The target is a glutathione S-transferase domain protein.

Target sequence: MAEPIFHCSLLTDWQAAQAAGEYTISTRGRTLAQEGFIHASYAGQVDGVRRRFYADVTEPMVLLRIDPDRLGVPVVPESPPGVDELFPHIYGPVPVTAVVAVTELDPM

Starting antibody Fv, with heavy (HC) and light (LC) chains each numbered sequentially: VH: EVTLKESGPALVKPTQTLTLTCTFSGFSQSISLISAGWIRQPPGKALEWLANIMVFNDKYYNPSLKNRLTISKDTSKNQVVLTMTNMDPVDTATYYCARIYDGIFDVWGQGTMVTVSS VL: DIQMTQSPSSLSASVGDRVTITCLASEDIDGRLAWYQQKPGKAPKLLIYAADFLLSGVPSRFSGSGSGTDYTLTISSLQPEDFATYYCQQAYSDHSTFGGGTKVEIK

Co-folded model of the target and the binder:
């Protein structure tokens, strides 16, 4: 069983993905097409990503738990510039059927 | 470690088409999973962004040059290719390629000087 | 396109001085700003991205700040090796526009 990966999403982006059948937002304000991959996190990285990139977000947010075995596209562990830590990058759309849990996120 | 190297002609005559290549090495993934851009710098002047090509082949061009520029990938050679038509002496510059991460240029080539002269 | 207005265009300062360079975006870029250092005859080098994230290996005297449209690069104690031109670049839109550059000269 592959280790699950996680994605912080606006609730509205997740709802649009449910209607479309797939999720294509990389970070708030940037799409898969713009970035070339979807940013994701391992479990221990989620809180740091929220504090770094989403602390000022007032819109409702959810945490997507993703099963990599259901993706059908590459998941590549890569480091951001100047960072020694690897983050999973999803090189394609996330089918809604690959999202195995959705957790509401309280505002920070 | 990813490295980038620009290559192309040092001298181009006015009206000719410039073709520059950026060769990627030292990476474990196909160039199809790399986003890259081109930036130029006339002697003594500021950096000017030219074009970006993203992982899924979305392409973005500087609007002031958009009808003159074409960016593409040649995956068989691990190269990103820039073509610029109708060269003019004002296009004399050092041309850089760079890798894109989150919209920023995190790895740069050393640059190649292109002179446009009769 | 998003216009990046960088000031000053040049400055002279002494070793040990605090140097501040500003970059104004024509619209809110949500902290998606990078700073580059370029020395004569060399390619630009990334120093800071996401407005305030300093790359490892960049001296701690460099710092970035700002939000919205207003961004600042600060060198807290200028050193002789900091003689260079500095550029900001917005990473918000698909068109990766740069500021006009700031040449820092050491007296």
């Amino acid at each position: 069983m592959a280790e699950p990966i996680f994605h912080c999403s606006l609730l509205t982006d997740w709802q649009a993905a449910q209607a479309a059948g797939e999720y294509t937002i990389s970070t708030r304000g940037r799409t898969l097409a713009q970035e070339g991959f979807i940013h994701a996190s391992y479990a221990g990285q989620v809180d740091g990503v929220r504090r770094r990139f989403y602390a000022d977000v007032t819109e409702p947010m959810v945490l997507l738990r993703i099963d990599p075995d259901r993706l059908g596209v590459p998941v590549v562990p890569e480091s951001p510039p100047g960072v020694d830590e690897l983050f999973p990058h999803i090189y394609g759309p996330v089918p809604v059927t690959a999202v195995v849990a959705v957790t509401e996120l309280d505002p920070m | 470690e990813v490295t980038l190297k620009e290559s192309g002609p040092a001298l181009v005559k006015p009206t000719q088409t410039l073709t520059l290549t950026c060769t990627f090495s030292g990476f474990s993934q196909s160039i199809s999973l790399i986003s890259a851009g081109w930036i130029r710098q006339p002697p003594g002047k500021a950096l000017e962004w030219l074009a970006n090509i993203m992982v899924f082949n979305d392409k973005y061009y500087n609007p002031s040059l958009k009808n003159r520029l074409t960016i593409s990938k040649d995956t068989s050679k691990n190269q990103v290719v820039l073509t610029m038509t109708n060269m003019d002496p004002v296009d004399t510059a050092t041309y850089y390629c760079a890798r894109i991460y989150d919209g920023i240029f995190d790895v740069w080539g050393q640059g190649t000087m292109v002179t446009v002269s009769s | 396109d998003i216009q990046m207005t960088q000031s000053p265009s040049s400055l002279s300062a002494s070793v040990g001085d605090r140097v501040t360079i500003t970059c104004l975006a024509s619209e809110d870029i949500d902290g998606r700003l990078a700073w580059y250092q370029q020395k004569p005859g060399k390619a630009p080098k990334l120093l800071i991205y996401a407005a305030d994230f300093l790359l490892s290996g960049v001296p701690s005297r460099f710092s970035g700040s700002g939000s919205g449209t207003d961004y600042t690069l600060t060198i807290s104690s200028l050193q002789p090796e900091d003689f260079a031109t500095y550029y900001c670049q917005q990473a918000y839109s698909d068109h990766s526009t740069f500021g006009g550059g700031t040449k820092v000269e050491i007296k």

All structures and binding effects described here are predicted by computation rather than measured in a laboratory.

In the first trial, HC F56M + HC G103K + LC A50S, placed in the starting design, shifts predicted binding very unfavorably. HC F56, in CDR-H2, originally rests against target L32, G36 and Y91, while HC G103 grazes target R30 and E35, and LC A50 grazes target R52. The variant cannot be positioned reliably, so its contacts are unknown. Losing the aromatic ring or bringing a lysine near target R30 could each be costly. The starting design remains the parent, the best design so far and the basis for the next trial.

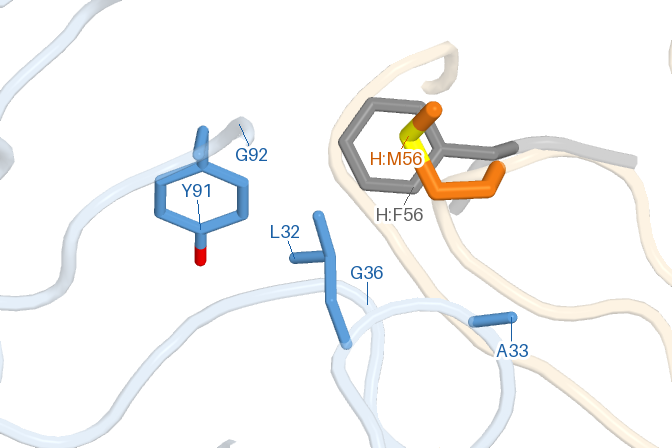
HC F56M overlaid on the parent's pose near target L32, G36 and Y91, with the old side chain gray, the new one orange and target residues blue. Dashes in these pictures mark polar contacts in a single prediction; the text counts only contacts that most of the models share.

The prediction for LC D52Q is a probable impairment. This CDR-L2 aspartate forms a salt bridge with R52 on a target helix, whereas glutamine finds no lasting partner. Contacts also shift elsewhere, but the simplest reading is that a neutral amide cannot replace the negative charge. The aspartate stays.

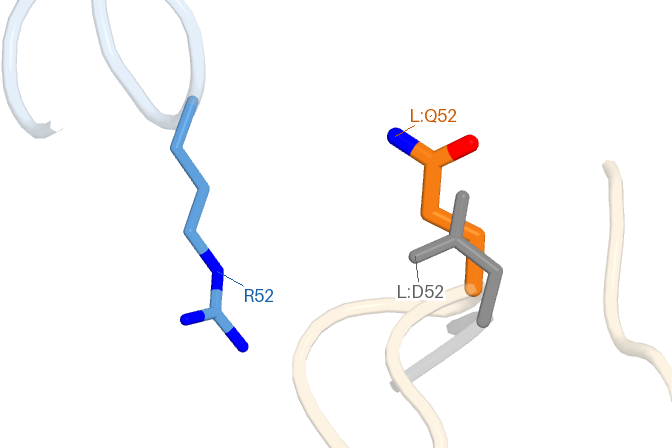
LC D52Q beside target R52.

Introducing HC M54Y + HC Y60F + LC S56R is expected to lower binding. At HC 54, tyrosine packs against target Q34, which methionine only brushed. HC 60 has no steady contact with either side chain. The arginine at LC 56 lies against target G82 and forms a salt bridge with target D84. These added contacts do not explain the decline, and the parent is unchanged.

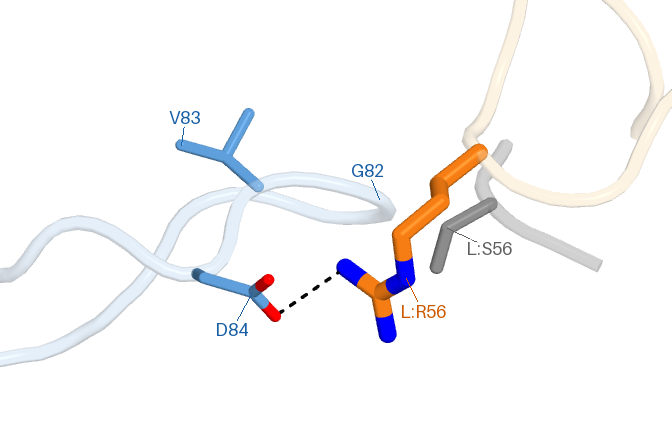
LC S56R near target G82, V83 and D84.

Per the model, HC Y101N probably lowers affinity sharply. This CDR-H3 tyrosine sits among target F37, H39, P80, P81 and H89, a cluster of rings well suited to an aromatic partner. No dependable placement emerges for the variant, plausibly because a short, polar asparagine cannot fill that space. The tyrosine is retained.

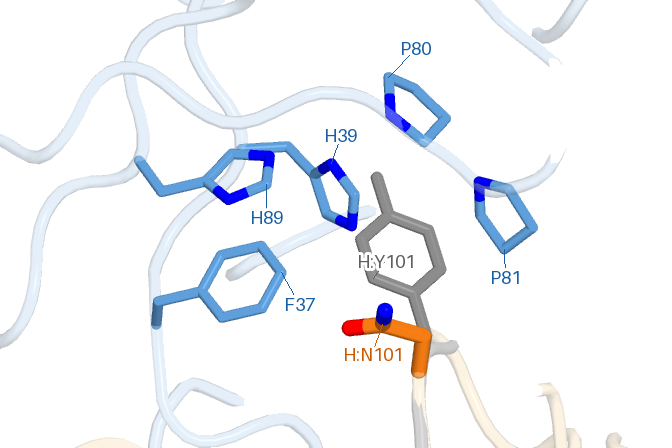
HC Y101N overlaid on the parent's pose among target F37, H39, P80, P81 and H89.

LC Y49W, placed in the parent, shifts computed binding favorably. The framework tyrosine lies against target P81 and hydrogen-bonds to its backbone. Tryptophan preserves both interactions and also reaches target P80, while LC L46 comes into contact with target P81. Proline rings pack well against aromatic faces, so the broader indole probably covers this loop better while still supplying a hydrogen-bond donor. This variant becomes the parent.

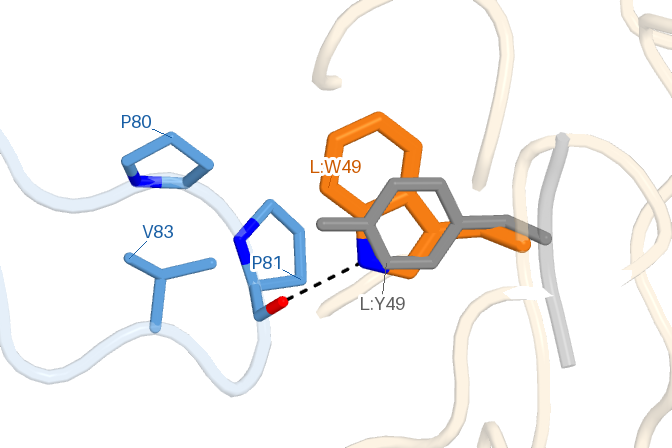
LC Y49W beside target P80, P81 and V83.

For HC L33R + HC D102S + LC F53I, the forecast is a probable improvement. Arginine at HC 33, in CDR-H1, keeps the leucine's contact with target Y91 and extends to target P74 and V76. HC D102 hydrogen-bonds to target H39 but holds its negative charge close to target E35; serine gives up the histidine and hydrogen-bonds to the glutamate without that repulsion. At LC 53, packing moves from target V83 to R52. Relief of the charge conflict is an attractive explanation, although no mutation is tested separately. All three are carried forward.

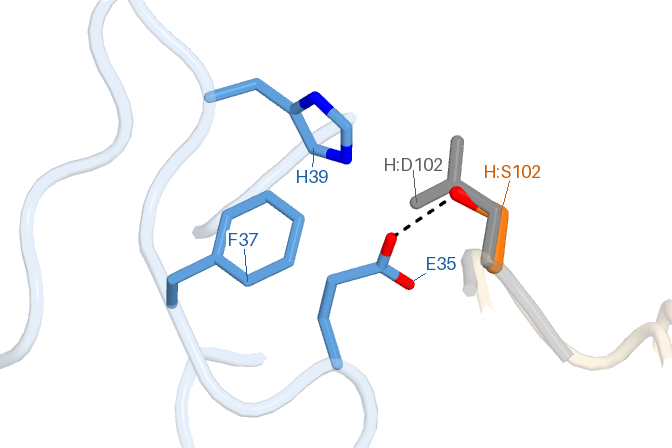
HC D102S near target E35, F37 and H39.

Introducing LC A50M is predicted to leave binding essentially intact. The backbone at this CDR-L2 position hydrogen-bonds to target R52 in both designs, and methionine adds packing against target F53. The extra contact brings no clear benefit, perhaps because immobilizing a flexible side chain has its own cost. The parent keeps alanine.

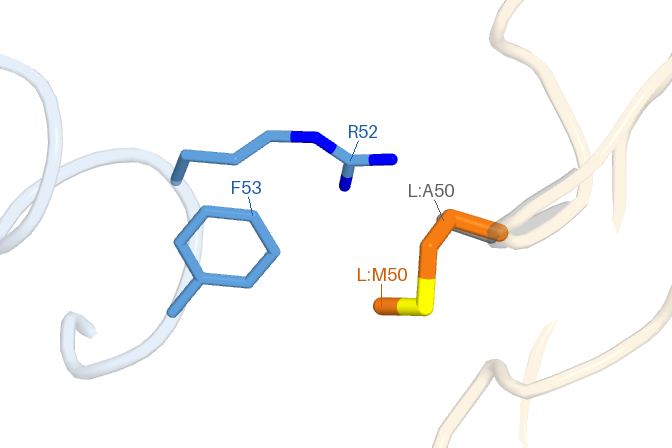
LC A50M beside target R52 and F53.

According to the model, LC W49M + LC L54H + LC S56L probably reduces affinity. Methionine at LC 49 still meets target P81 but loses both the hydrogen bond to its backbone and the contact with target P80. LC 54 only skims target G82 before and after, while leucine at LC 56 settles more closely against that glycine. Loss of the indole is the likeliest cause, though the other mutations may contribute. None is adopted.

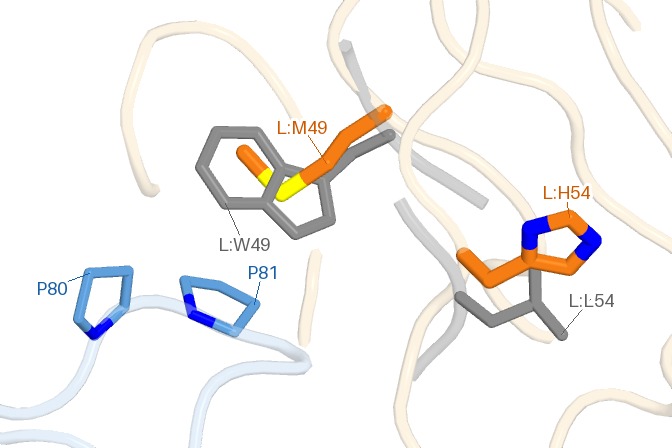
LC W49M + LC L54H with target P80 and P81.

Placing HC Y101V in the parent produces a large unfavorable shift in predicted binding. The tyrosine contacts target F37, P80, P81 and H89, and of these valine reaches only P81. Hydrophobic character alone appears insufficient here without the length and flat face of a ring. The parent stands.

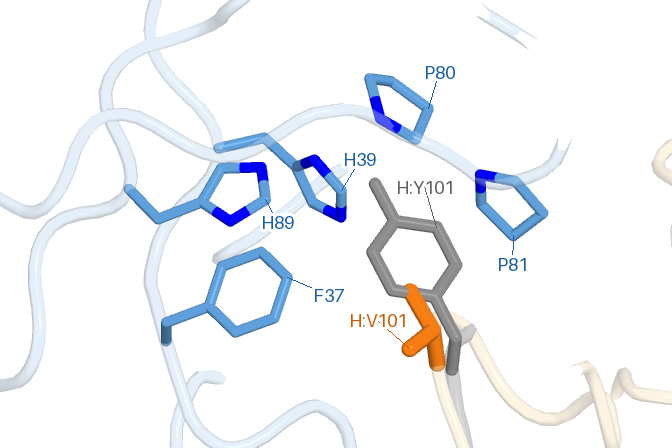
HC Y101V among target F37, H39, P80, P81 and H89.

HC R33Y + HC G103I + LC A91S is computed to be a probable wash. Tyrosine at HC 33 holds on to target Y91 but loses target P74 and V76. Isoleucine at HC 103 packs against target R30, which glycine hardly reached, and LC 91 loses its faint contact with the same arginine. Gains and losses may be cancelling, or each may be small. The combination is not kept.

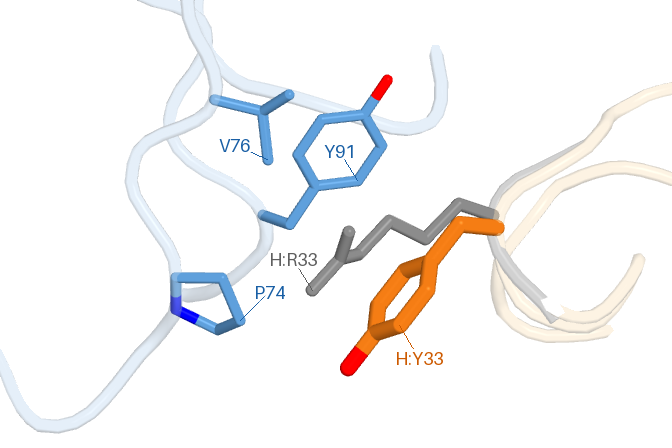
HC R33Y near target P74, V76 and Y91.

Introducing HC G103I alone is expected to raise binding. The new CDR-H3 side chain again lies against target R30. Elsewhere, LC D94 gains a salt bridge to that arginine, LC R32 stops packing against it, and HC D58 meets target A33. Isoleucine plausibly supports the arginine's hydrocarbon stem while leaving its charged tip free for the aspartate. The result also suggests that HC R33Y, LC A91S or both masked this benefit in the preceding trial. HC G103I joins the parent.

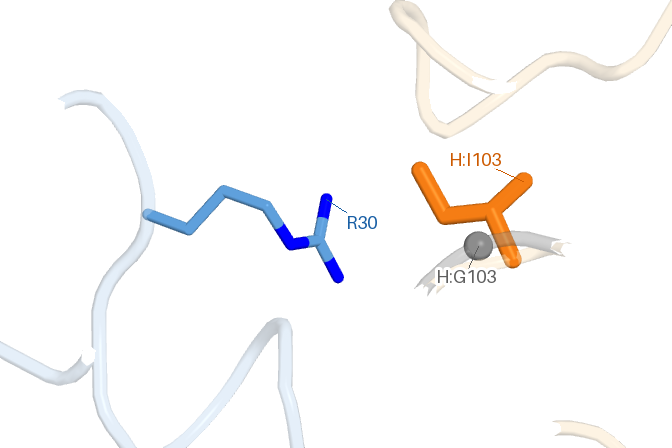
HC G103I beside target R30.

In the model, HC N57D probably has little effect on affinity. Neither asparagine nor aspartate at this CDR-H2 position makes a persistent contact with the target, so the added charge seems to have nothing to act on. The asparagine remains.

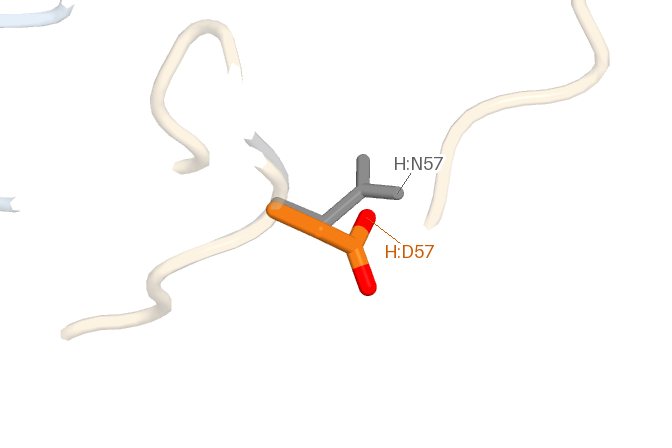
HC N57D, with no target residue close enough to be drawn.

HC Y101W, placed in the parent, moves predicted binding in an unfavorable direction. Tryptophan touches target F37, P80, P81 and H89 just as tyrosine does, so the contacts alone do not account for the loss. The bulkier ring may fit less comfortably. The penalty is milder than with valine or asparagine, consistent with a site that prefers an aromatic ring of tyrosine's size. Tyrosine is kept.

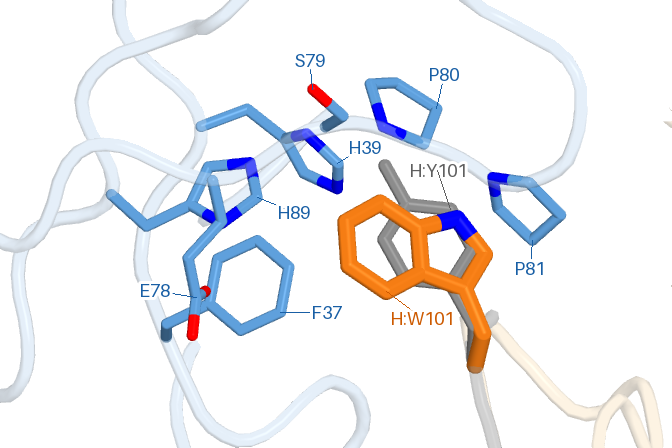
HC Y101W among target F37, H39, P80, P81 and H89.

The modelled result for HC S35A + HC N57D + HC I103R is a probable impairment. Arginine at HC 103 still packs against target R30, but it sets two positive charges side by side, and the salt bridge from LC D94 to target R30 disappears. HC S35A removes a marginal contact with target E35, and HC N57D, roughly neutral alone, again has no steady partner. Repulsion at HC 103 is therefore the leading suspect, although HC S35A is not excluded. The parent is retained.

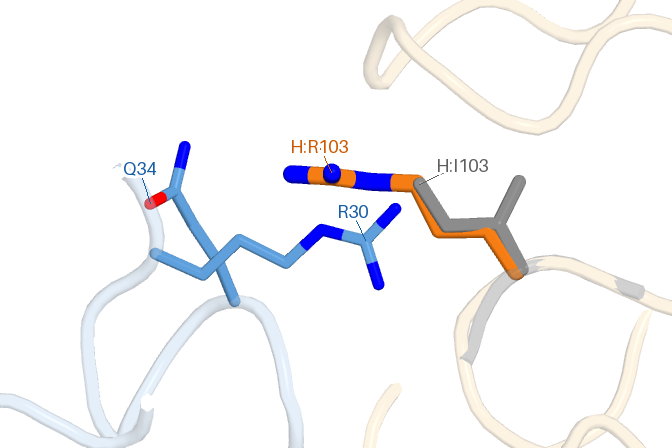
HC I103R near target R30 and Q34.

Introducing HC Y101N into the present parent is predicted to lower binding greatly. This time the variant can be positioned, and asparagine keeps target P81 while losing target F37, P80 and H89, as valine did. The improvements accumulated elsewhere apparently do not make the tyrosine dispensable, and it stays.

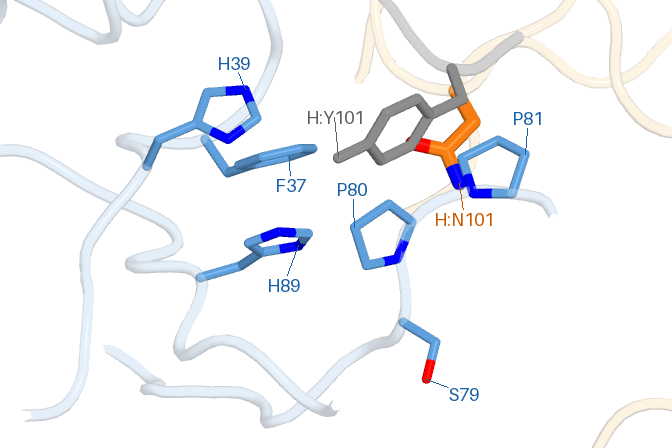
HC Y101N with target F37, H39, S79, P80, P81 and H89.

Per the model, HC R33L + HC I103G + LC R32M probably weakens affinity. Both HC mutations restore starting residues. Leucine at HC 33 contacts target Y91, as arginine does in this parent. Glycine at HC 103 gives up the packing against target R30, and the contacts gained by LC D94 and HC D58 vanish too. In CDR-L1, methionine at LC 32 packs against target R30 and removes a positive charge near target R28 and R30, but forfeits a hydrogen bond to the target R28 backbone. Since isoleucine at HC 103 helped on its own, its removal probably explains at least part of the decline. The variant is set aside.

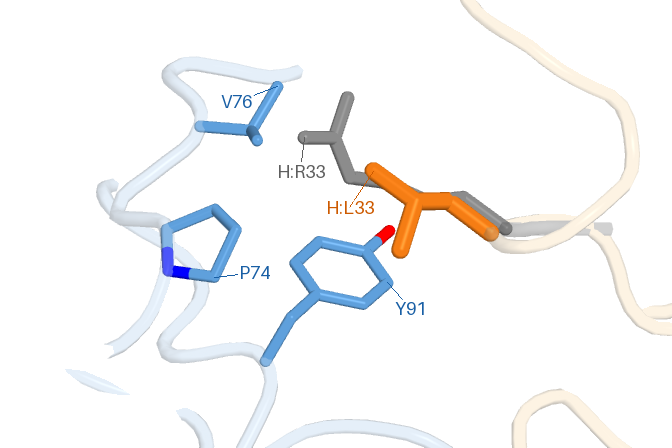
HC R33L near target P74, V76 and Y91.

The best design overall carries HC L33R + HC D102S + HC G103I + LC Y49W + LC F53I. It is predicted to bind far better than the starting design, and its interface is modelled with confidence.

Final sequence: VH: EVTLKESGPALVKPTQTLTLTCTFSGFSQSISRISAGWIRQPPGKALEWLANIMVFNDKYYNPSLKNRLTISKDTSKNQVVLTMTNMDPVDTATYYCARIYSIIFDVWGQGTMVTVSS VL: DIQMTQSPSSLSASVGDRVTITCLASEDIDGRLAWYQQKPGKAPKLLIWAADILLSGVPSRFSGSGSGTDYTLTISSLQPEDFATYYCQQAYSDHSTFGGGTKVEIK

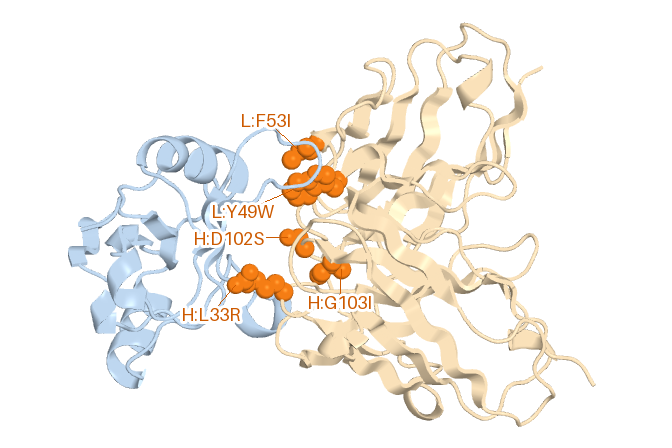
The whole final complex, with the target pale blue, the binder pale orange and side chains that differ from the start shown as orange spheres.

Against this target, the predictions favor aromatic side chains around the target's P80 and P81 loop: tyrosine at HC 101, which also reaches target F37 and H89, and tryptophan at LC 49. The target's arginines are best met by nonpolar packing and acidic partners, with HC I103 and LC D94 at target R30, and LC D52 at target R52. LC D30 similarly pairs with target R28, and HC V55 and F56 cover target G36 and Y91, although their individual contributions are untested. HC R33, LC I53 and a neutral HC S102 beside target E35 are favored as a group.

The predictions argue against shrinking or enlarging HC Y101 and against neutralizing LC D52. Less directly, they disfavor a positive charge at HC 103 and the loss of the rings at HC 56 or LC 49. Extra contacts at LC 50 or LC 56 bring no evident gain in the variants tried.